Nanobody design against an X8 domain-containing protein

A phenylalanine on one of the target's helices is the most distinctive residue of this site, with both CDR1 and CDR2 of the starting nanobody gathered around its ring. The target is an X8 domain-containing protein from the 50 kb inversion clade, possibly a single domain of it. All structures and binding outcomes here are computed, not measured.

Target sequence: MAKSTSSLVFLFIFPLLLSCNNLGRNVKFAYGLEAQKSWCVAKPSSSDSTLENNIQYACSILGDCKMIQPGGSCFDPNNLLNHASVVMNQYYAFSGGNGWNCYFAGSGLIAVSDPSYDNCKYA

Starting nanobody: QVQLVESGGGLVQAGGSLRLSCAASGSLSSFDVVGWYRQAPGKERELVAAINIGSGKTYYADSVKGRFTISRDNAKNTVYLQMNSLKPEDTAVYYCAAPERYVPKLYWGQGTQVTVSS

The predicted pose of the binder on its target:
Amino acid sequence: MAKSTSSLVFLFIFPLLLSCNNLGRNVKFAYGLEAQKSWCVAKPSSSDSTLENNIQYACSILGDCKMIQPGGSCFDPNNLLNHASVVMNQYYAFSGGNGWNCYFAGSGLIAVSDPSYDNCKYA
Amino acid sequence: QVQLVESGGGLVQAGGSLRLSCAASGSLSSFDVVGWYRQAPGKERELVAAINIGSGKTYYADSVKGRFTISRDNAKNTVYLQMNSLKPEDTAVYYCAAPERYVPKLYWGQGTQVTVSS
């Protein structure tokens, strides 16, 4: 879970790229093969009706969509692409982050960079 | 096609408990998420609780947090909702549902009535 109160994140979170976690005799790891965290966002080309349906669907599954309502941390910018991306990712993360969890009838896009901004934290 | 069948509803007095079951006709592990929902007369259906079948991670609506517990038994292909400290406002038809993997659609059970009297 990426948690940050700042939109700027230093790479200090990745000490594993060039160093061993606890260089004990029995510690084993594989450089560069660690599972990469990913997020689900809506494709920019998605129609408004698709985005609205995705919002309704994702919110109906988890029900915690207050963050995309007025006053919520992810409400601004107030557009469907932003709102759909937030809640599609909430579903994606809760469901285990499998590729099919981001399909959304072809409207989902896997991101490998944390799309969080300001106070809007993607799960 | 996998079917979901709810059971365990009934009439209970306020402060009482009920345990709902959601039995899958096939393997429960074929689902990513199963949720419990409820619909009171004249109201929209609302999510109550959800569980990731693989990890066991849970989600609860604020209105039931601390009173309801969702769980699963993969060997029995069943998801449970333990409802404690029941209130009259918990009166509703309770449904279990699971998301379709490739299209934004839910598979619904037939529902089980829960009635909480004073």

Numbering is sequential along each chain, not by an antibody scheme. The phenylalanine is target F94, contacted by binder V33, A50, K57 and Y59. CDR3 lies against target Y57, I61, W100 and F104. Each round modifies the best design so far.

Round 1. Swapping in Y102F and P104G, both in CDR3, is predicted to weaken binding. Binder Y102 originally rests against target W100 and Y103 and forms a main-chain hydrogen bond with A105, while binder P104 meets target Y57 and F104. The variant has no reliable pose. Glycine may loosen the loop, but the lost tyrosine hydroxyl could also matter. Both changes are dropped.

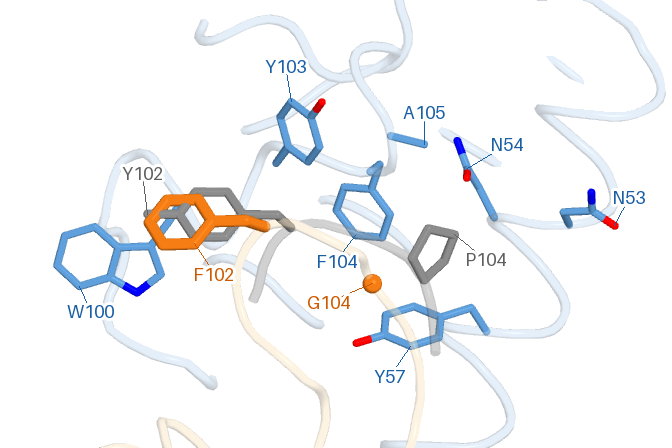
Y102F and P104G near target Y57, W100, Y103 and F104, with old side chains gray, new ones orange and target residues blue. The close-ups each come from a single predicted structure, whose polar contacts are dashed; only those that persist from model to model count as bonds in the text.

Round 2. With D32E in CDR1 and K57R in CDR2, the nanobody is expected to bind far more weakly. Binder D32 hydrogen-bonds to target W100 and N101, and binder K57 lies against F94. Both changes preserve charge but lengthen the side chain, which may upset a close fit. No dependable pose emerges to distinguish them, and neither is kept.

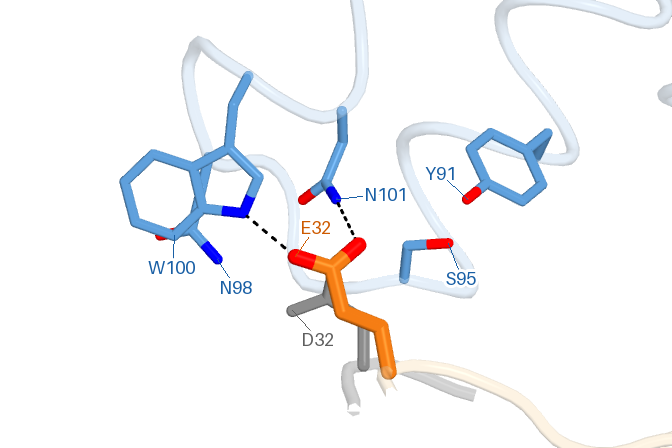
D32E beside target Y91, W100 and N101.

Round 3. The K57H, R101Q variant has a much lower estimated affinity than the best design so far. Binder K57 and R101 ordinarily lie against target F94 and W100, respectively. The pair removes positively charged side chains suited to aromatic faces, but without a credible pose that explanation is tentative. Both are discarded.

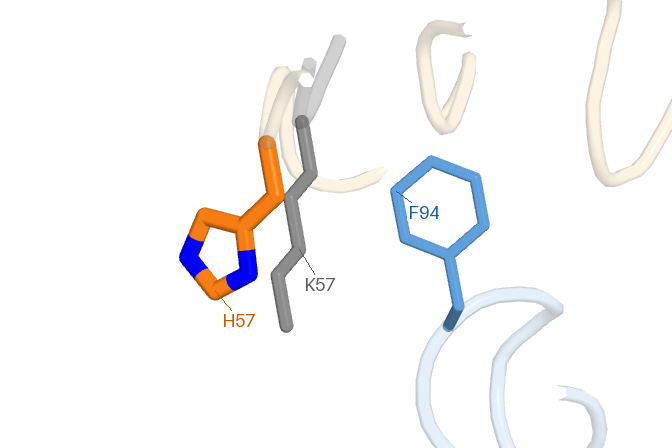
K57H beside target F94.

Round 4. Introducing P104Y and L106W in CDR3 leaves predicted binding about the same. Y104 retains proline's partners, target Y57 and F104, reaches A105, and hydrogen-bonds to N53 and N54. W106 adds target S60 to leucine's Y57 and I61. However, binder P99 and E100 lose contact with target Y57, and binder Y102 with Y103. Gains and losses may cancel, and the starting design stays.

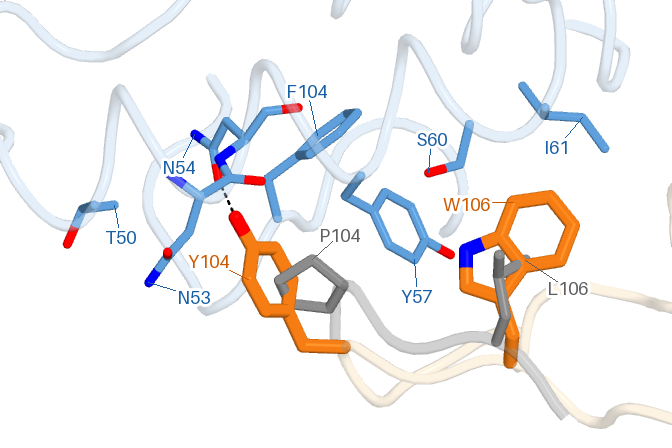
P104Y and L106W among target N53, N54, Y57, S60, I61 and F104.

Round 5. The nanobody carrying Y59N in CDR2 and V103I in CDR3 binds far more strongly in the model. Like tyrosine, N59 contacts target F94, but its short amide also hydrogen-bonds to the backbone of L62. Position 103 only grazes target Y57 and A105 with either side chain. Framework Y37 loses its bond to the target I61 backbone, and framework L47 its contact with L62. N59 is the likelier contributor, though not tested alone. Both changes are carried forward.

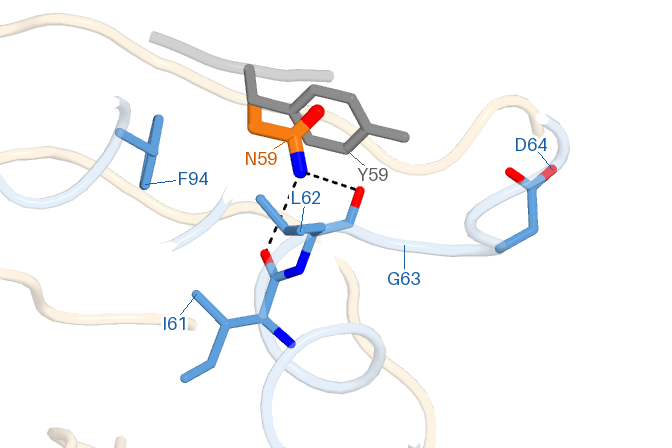
Y59N near target L62, G63 and F94.

Round 6. For P99I with P104V, estimated affinity falls far below that of the best design so far. Binder P99 sits against target Y57, I61 and Y91, and binder P104 against Y57 and F104. Branched replacements may crowd these surfaces or reshape CDR3, although no reliable pose is available to show this. Both prolines stay.

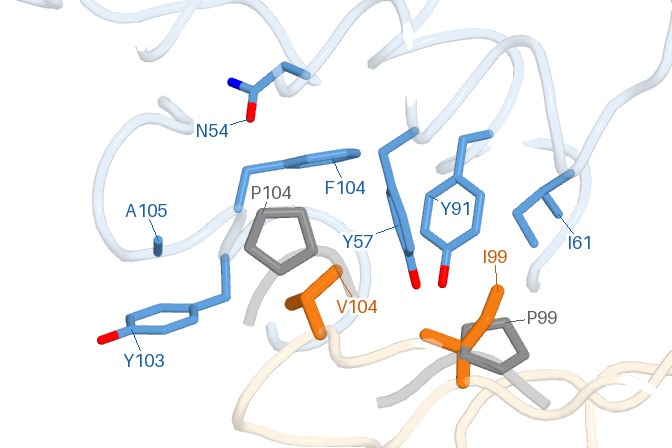
P99I and P104V near target Y57, I61, Y91 and F104.

Round 7. Substituting N52S in CDR2 and E100D in CDR3 gives a stronger predicted binder. N52 hydrogen-bonds to the backbone of target F94 and S95. The smaller serine keeps the F94 bond and also settles against that residue, while binder D32 gains contact with S95. Position 100 remains marginal to target Y57 and Y91. A closer fit around F94 may explain the gain, and both changes are retained.

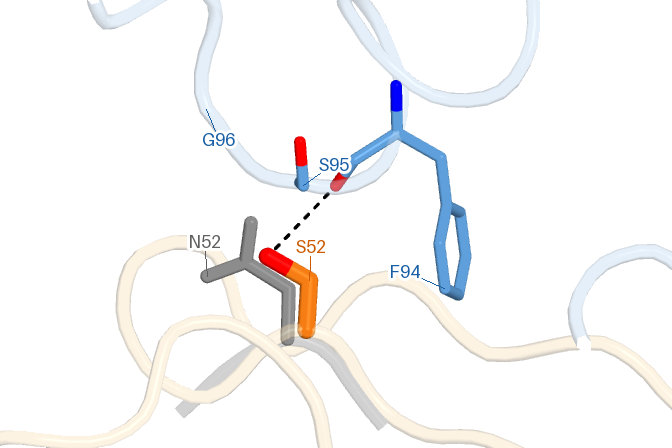
N52S beside target F94, S95 and G96.

Round 8. With G54S in CDR2 and P99A in CDR3, the nanobody is computed to bind more strongly than the best design so far. Glycine has no steady contact, whereas S54 hydrogen-bonds to target N98 and the S95 backbone. A99 keeps target Y57 but gives up I61 and Y91. CDR1 takes these over: binder V33 meets I61, and D32 hydrogen-bonds to Y91 instead of W100, while both leave S95. The new hydroxyl and the vacated space may each help. Both changes are adopted.

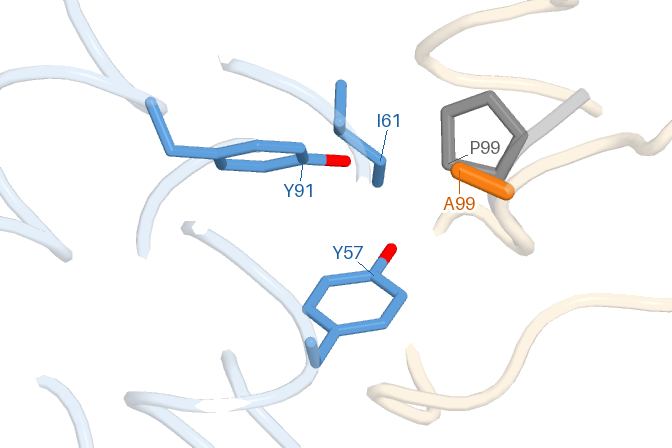
P99A near target Y57, I61 and Y91.

Round 9. The affinity of the A50I, A99F variant is estimated to be far lower. In CDR2, I50 adds target L62 to alanine's F94 contact, and in CDR3, F99 extends from Y57 to I61 and Y91. Yet binder N59 loses both F94 and its bond to the L62 backbone, and framework Y37 shifts toward I61. The added bulk probably displaces useful neighbors, so both alanines remain.

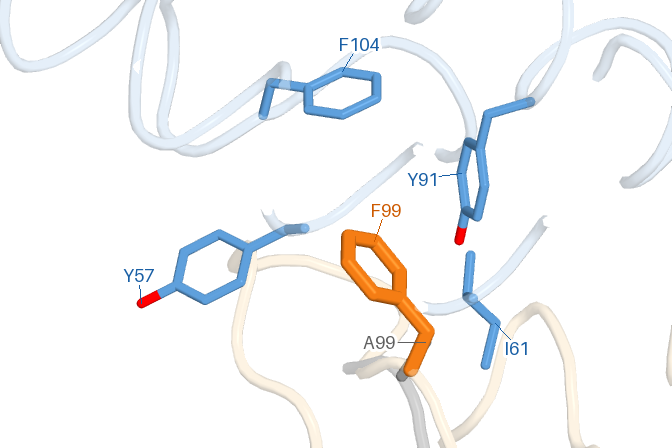
A99F among target Y57, I61, Y91 and F104.

Round 10. Swapping in A50G and T58L, both in CDR2, yields an equally good binder by prediction. Without its methyl group, position 50 scarcely reaches target F94, and position 58 is peripheral either way. Binder S54 loses its bond to the S95 backbone, while S55 gains one to the F94 backbone and D32 regains W100. These exchanges appear to balance, and neither change is kept.

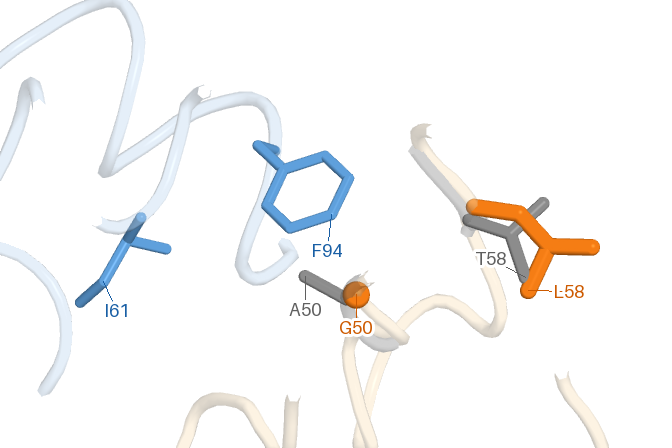
A50G and T58L near target I61 and F94.

Round 11. Given S55Q in CDR2 and L106Y in CDR3, the nanobody is expected to bind much more weakly. Q55 rests on target G96, which serine only brushes, and Y106 meets Y57 and I61 as leucine does. Binder S52 loses a bond to the S95 backbone, Y102 leaves target Y103, and Y37 trades its packing on S60 for a bond to the I61 backbone. The interface may be reseated less favorably, though the responsible change is unclear. Both are rejected.

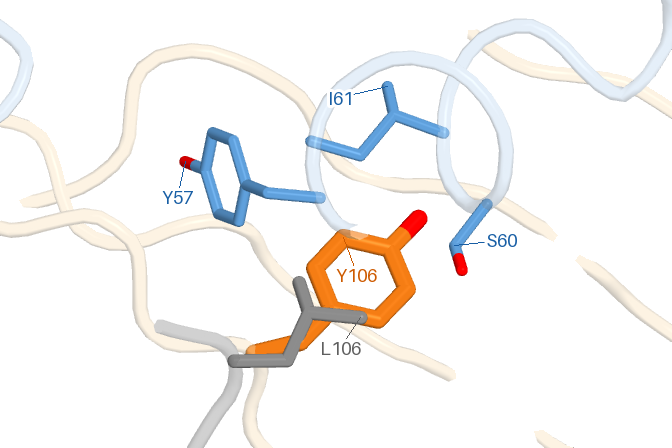
L106Y beside target Y57, S60 and I61.

Round 12. The S55D, Y102R variant has an estimated affinity close to that of the best design so far. Position 55 stays at the fringe of target F94 and G96. R102 gives up tyrosine's packing on W100 and Y103 and its main-chain bond to A105, and binder P104 also loses A105. The contacts do not explain why these losses cost so little. Neither change is adopted.

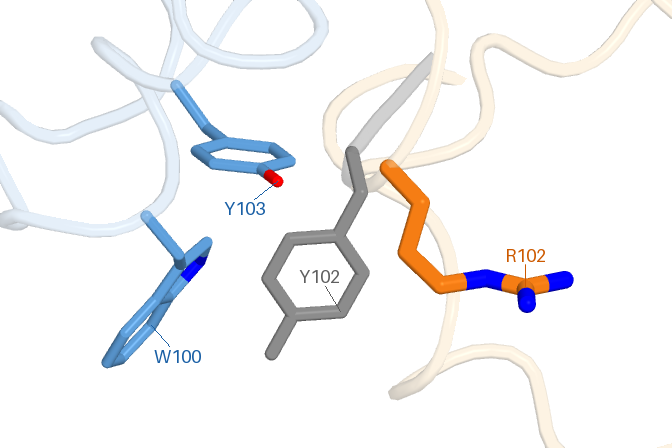
Y102R near target W100 and Y103.

Round 13. Introducing K57L and P104H leaves a far weaker predicted binder. L57 still contacts target F94 but lacks lysine's bond to the A93 backbone. H104 keeps target Y57 and F104 and reaches N101 and the W100 backbone, but loses A105 and the main-chain bond to N53. Binder S54 also loses its bond to the S95 backbone. Either the nonpolar leucine or a repositioned CDR3 could be responsible, and both changes are dropped.

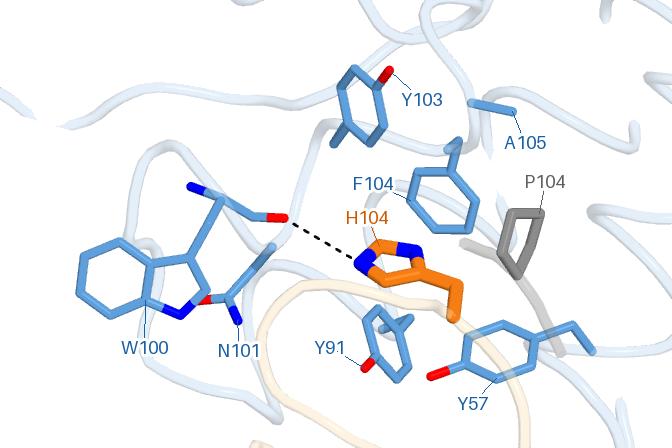
P104H among target Y57, W100, N101, F104 and A105.

Round 14. With D32I and S55N, modelled binding is much weaker than for the best design so far. Binder D32 hydrogen-bonds to target Y91 and N101, which an isoleucine side chain cannot do, whereas S55 is hardly engaged. This points to D32I, but the variant has no trustworthy pose to confirm it. Neither change is kept.

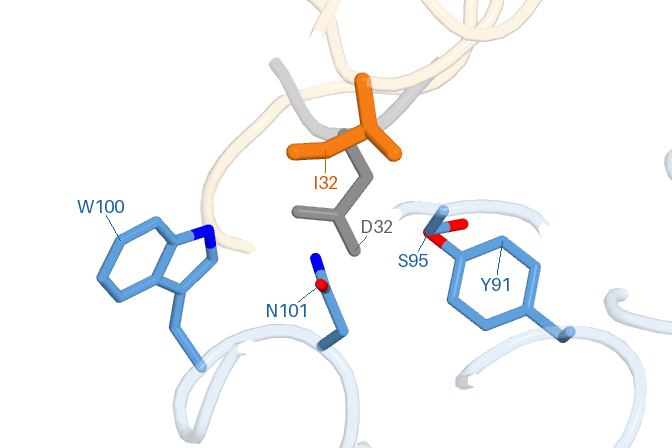
D32I near target Y91, W100 and N101.

Round 15. The K57H, T58N variant is estimated to match the best design so far in affinity. H57 stays against target F94 and hydrogen-bonds to its backbone, replacing lysine's bond to A93. Position 58 remains peripheral. Histidine's acceptability here casts suspicion on R101Q in round 3, although the background differs. Neither change is carried forward.

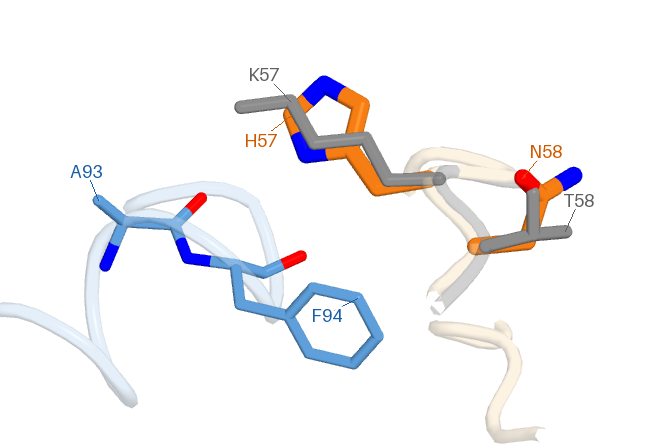
K57H and T58N near target A93 and F94.

The best design overall comes from round 8 and carries N52S, G54S, Y59N, P99A, E100D and V103I. It has a confidently modelled interface and is predicted to bind far more strongly than the start.

Final nanobody: QVQLVESGGGLVQAGGSLRLSCAASGSLSSFDVVGWYRQAPGKERELVAAISISSGKTNYADSVKGRFTISRDNAKNTVYLQMNSLKPEDTAVYYCAAADRYIPKLYWGQGTQVTVSS

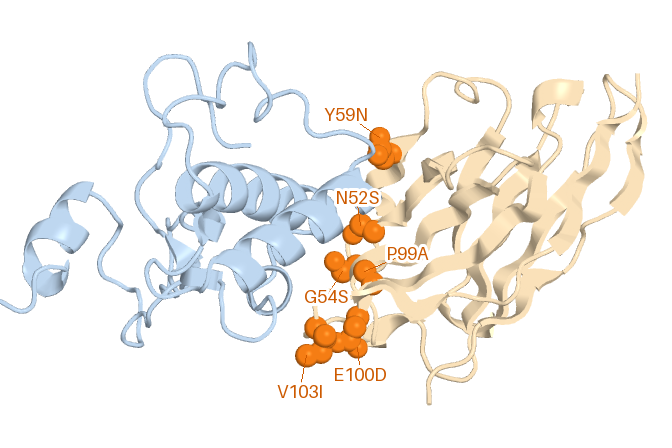
The final complex, with the target pale blue, the binder pale orange and side chains that differ from the start as orange spheres.

Around target F94, the predictions favor compact polar CDR2 side chains that reach the target backbone: S52 and S54 toward S95, and N59 toward L62. Binder position 57 appears to suit lysine or histidine, each able to combine contact with F94 and a hydrogen bond. They also favor keeping binder D32 for target Y91 and N101, R101 for W100, and a small A99 with P104 and L106 along target Y57. Framework Y37 and L47 complete the interface at target S60 and G63.

The modelled results argue against added bulk at binder positions 50 and 99, replacing D32, and glycine, valine or histidine at 104, although tyrosine is tolerated there. Every change is tested in a pair, so these preferences remain inferences.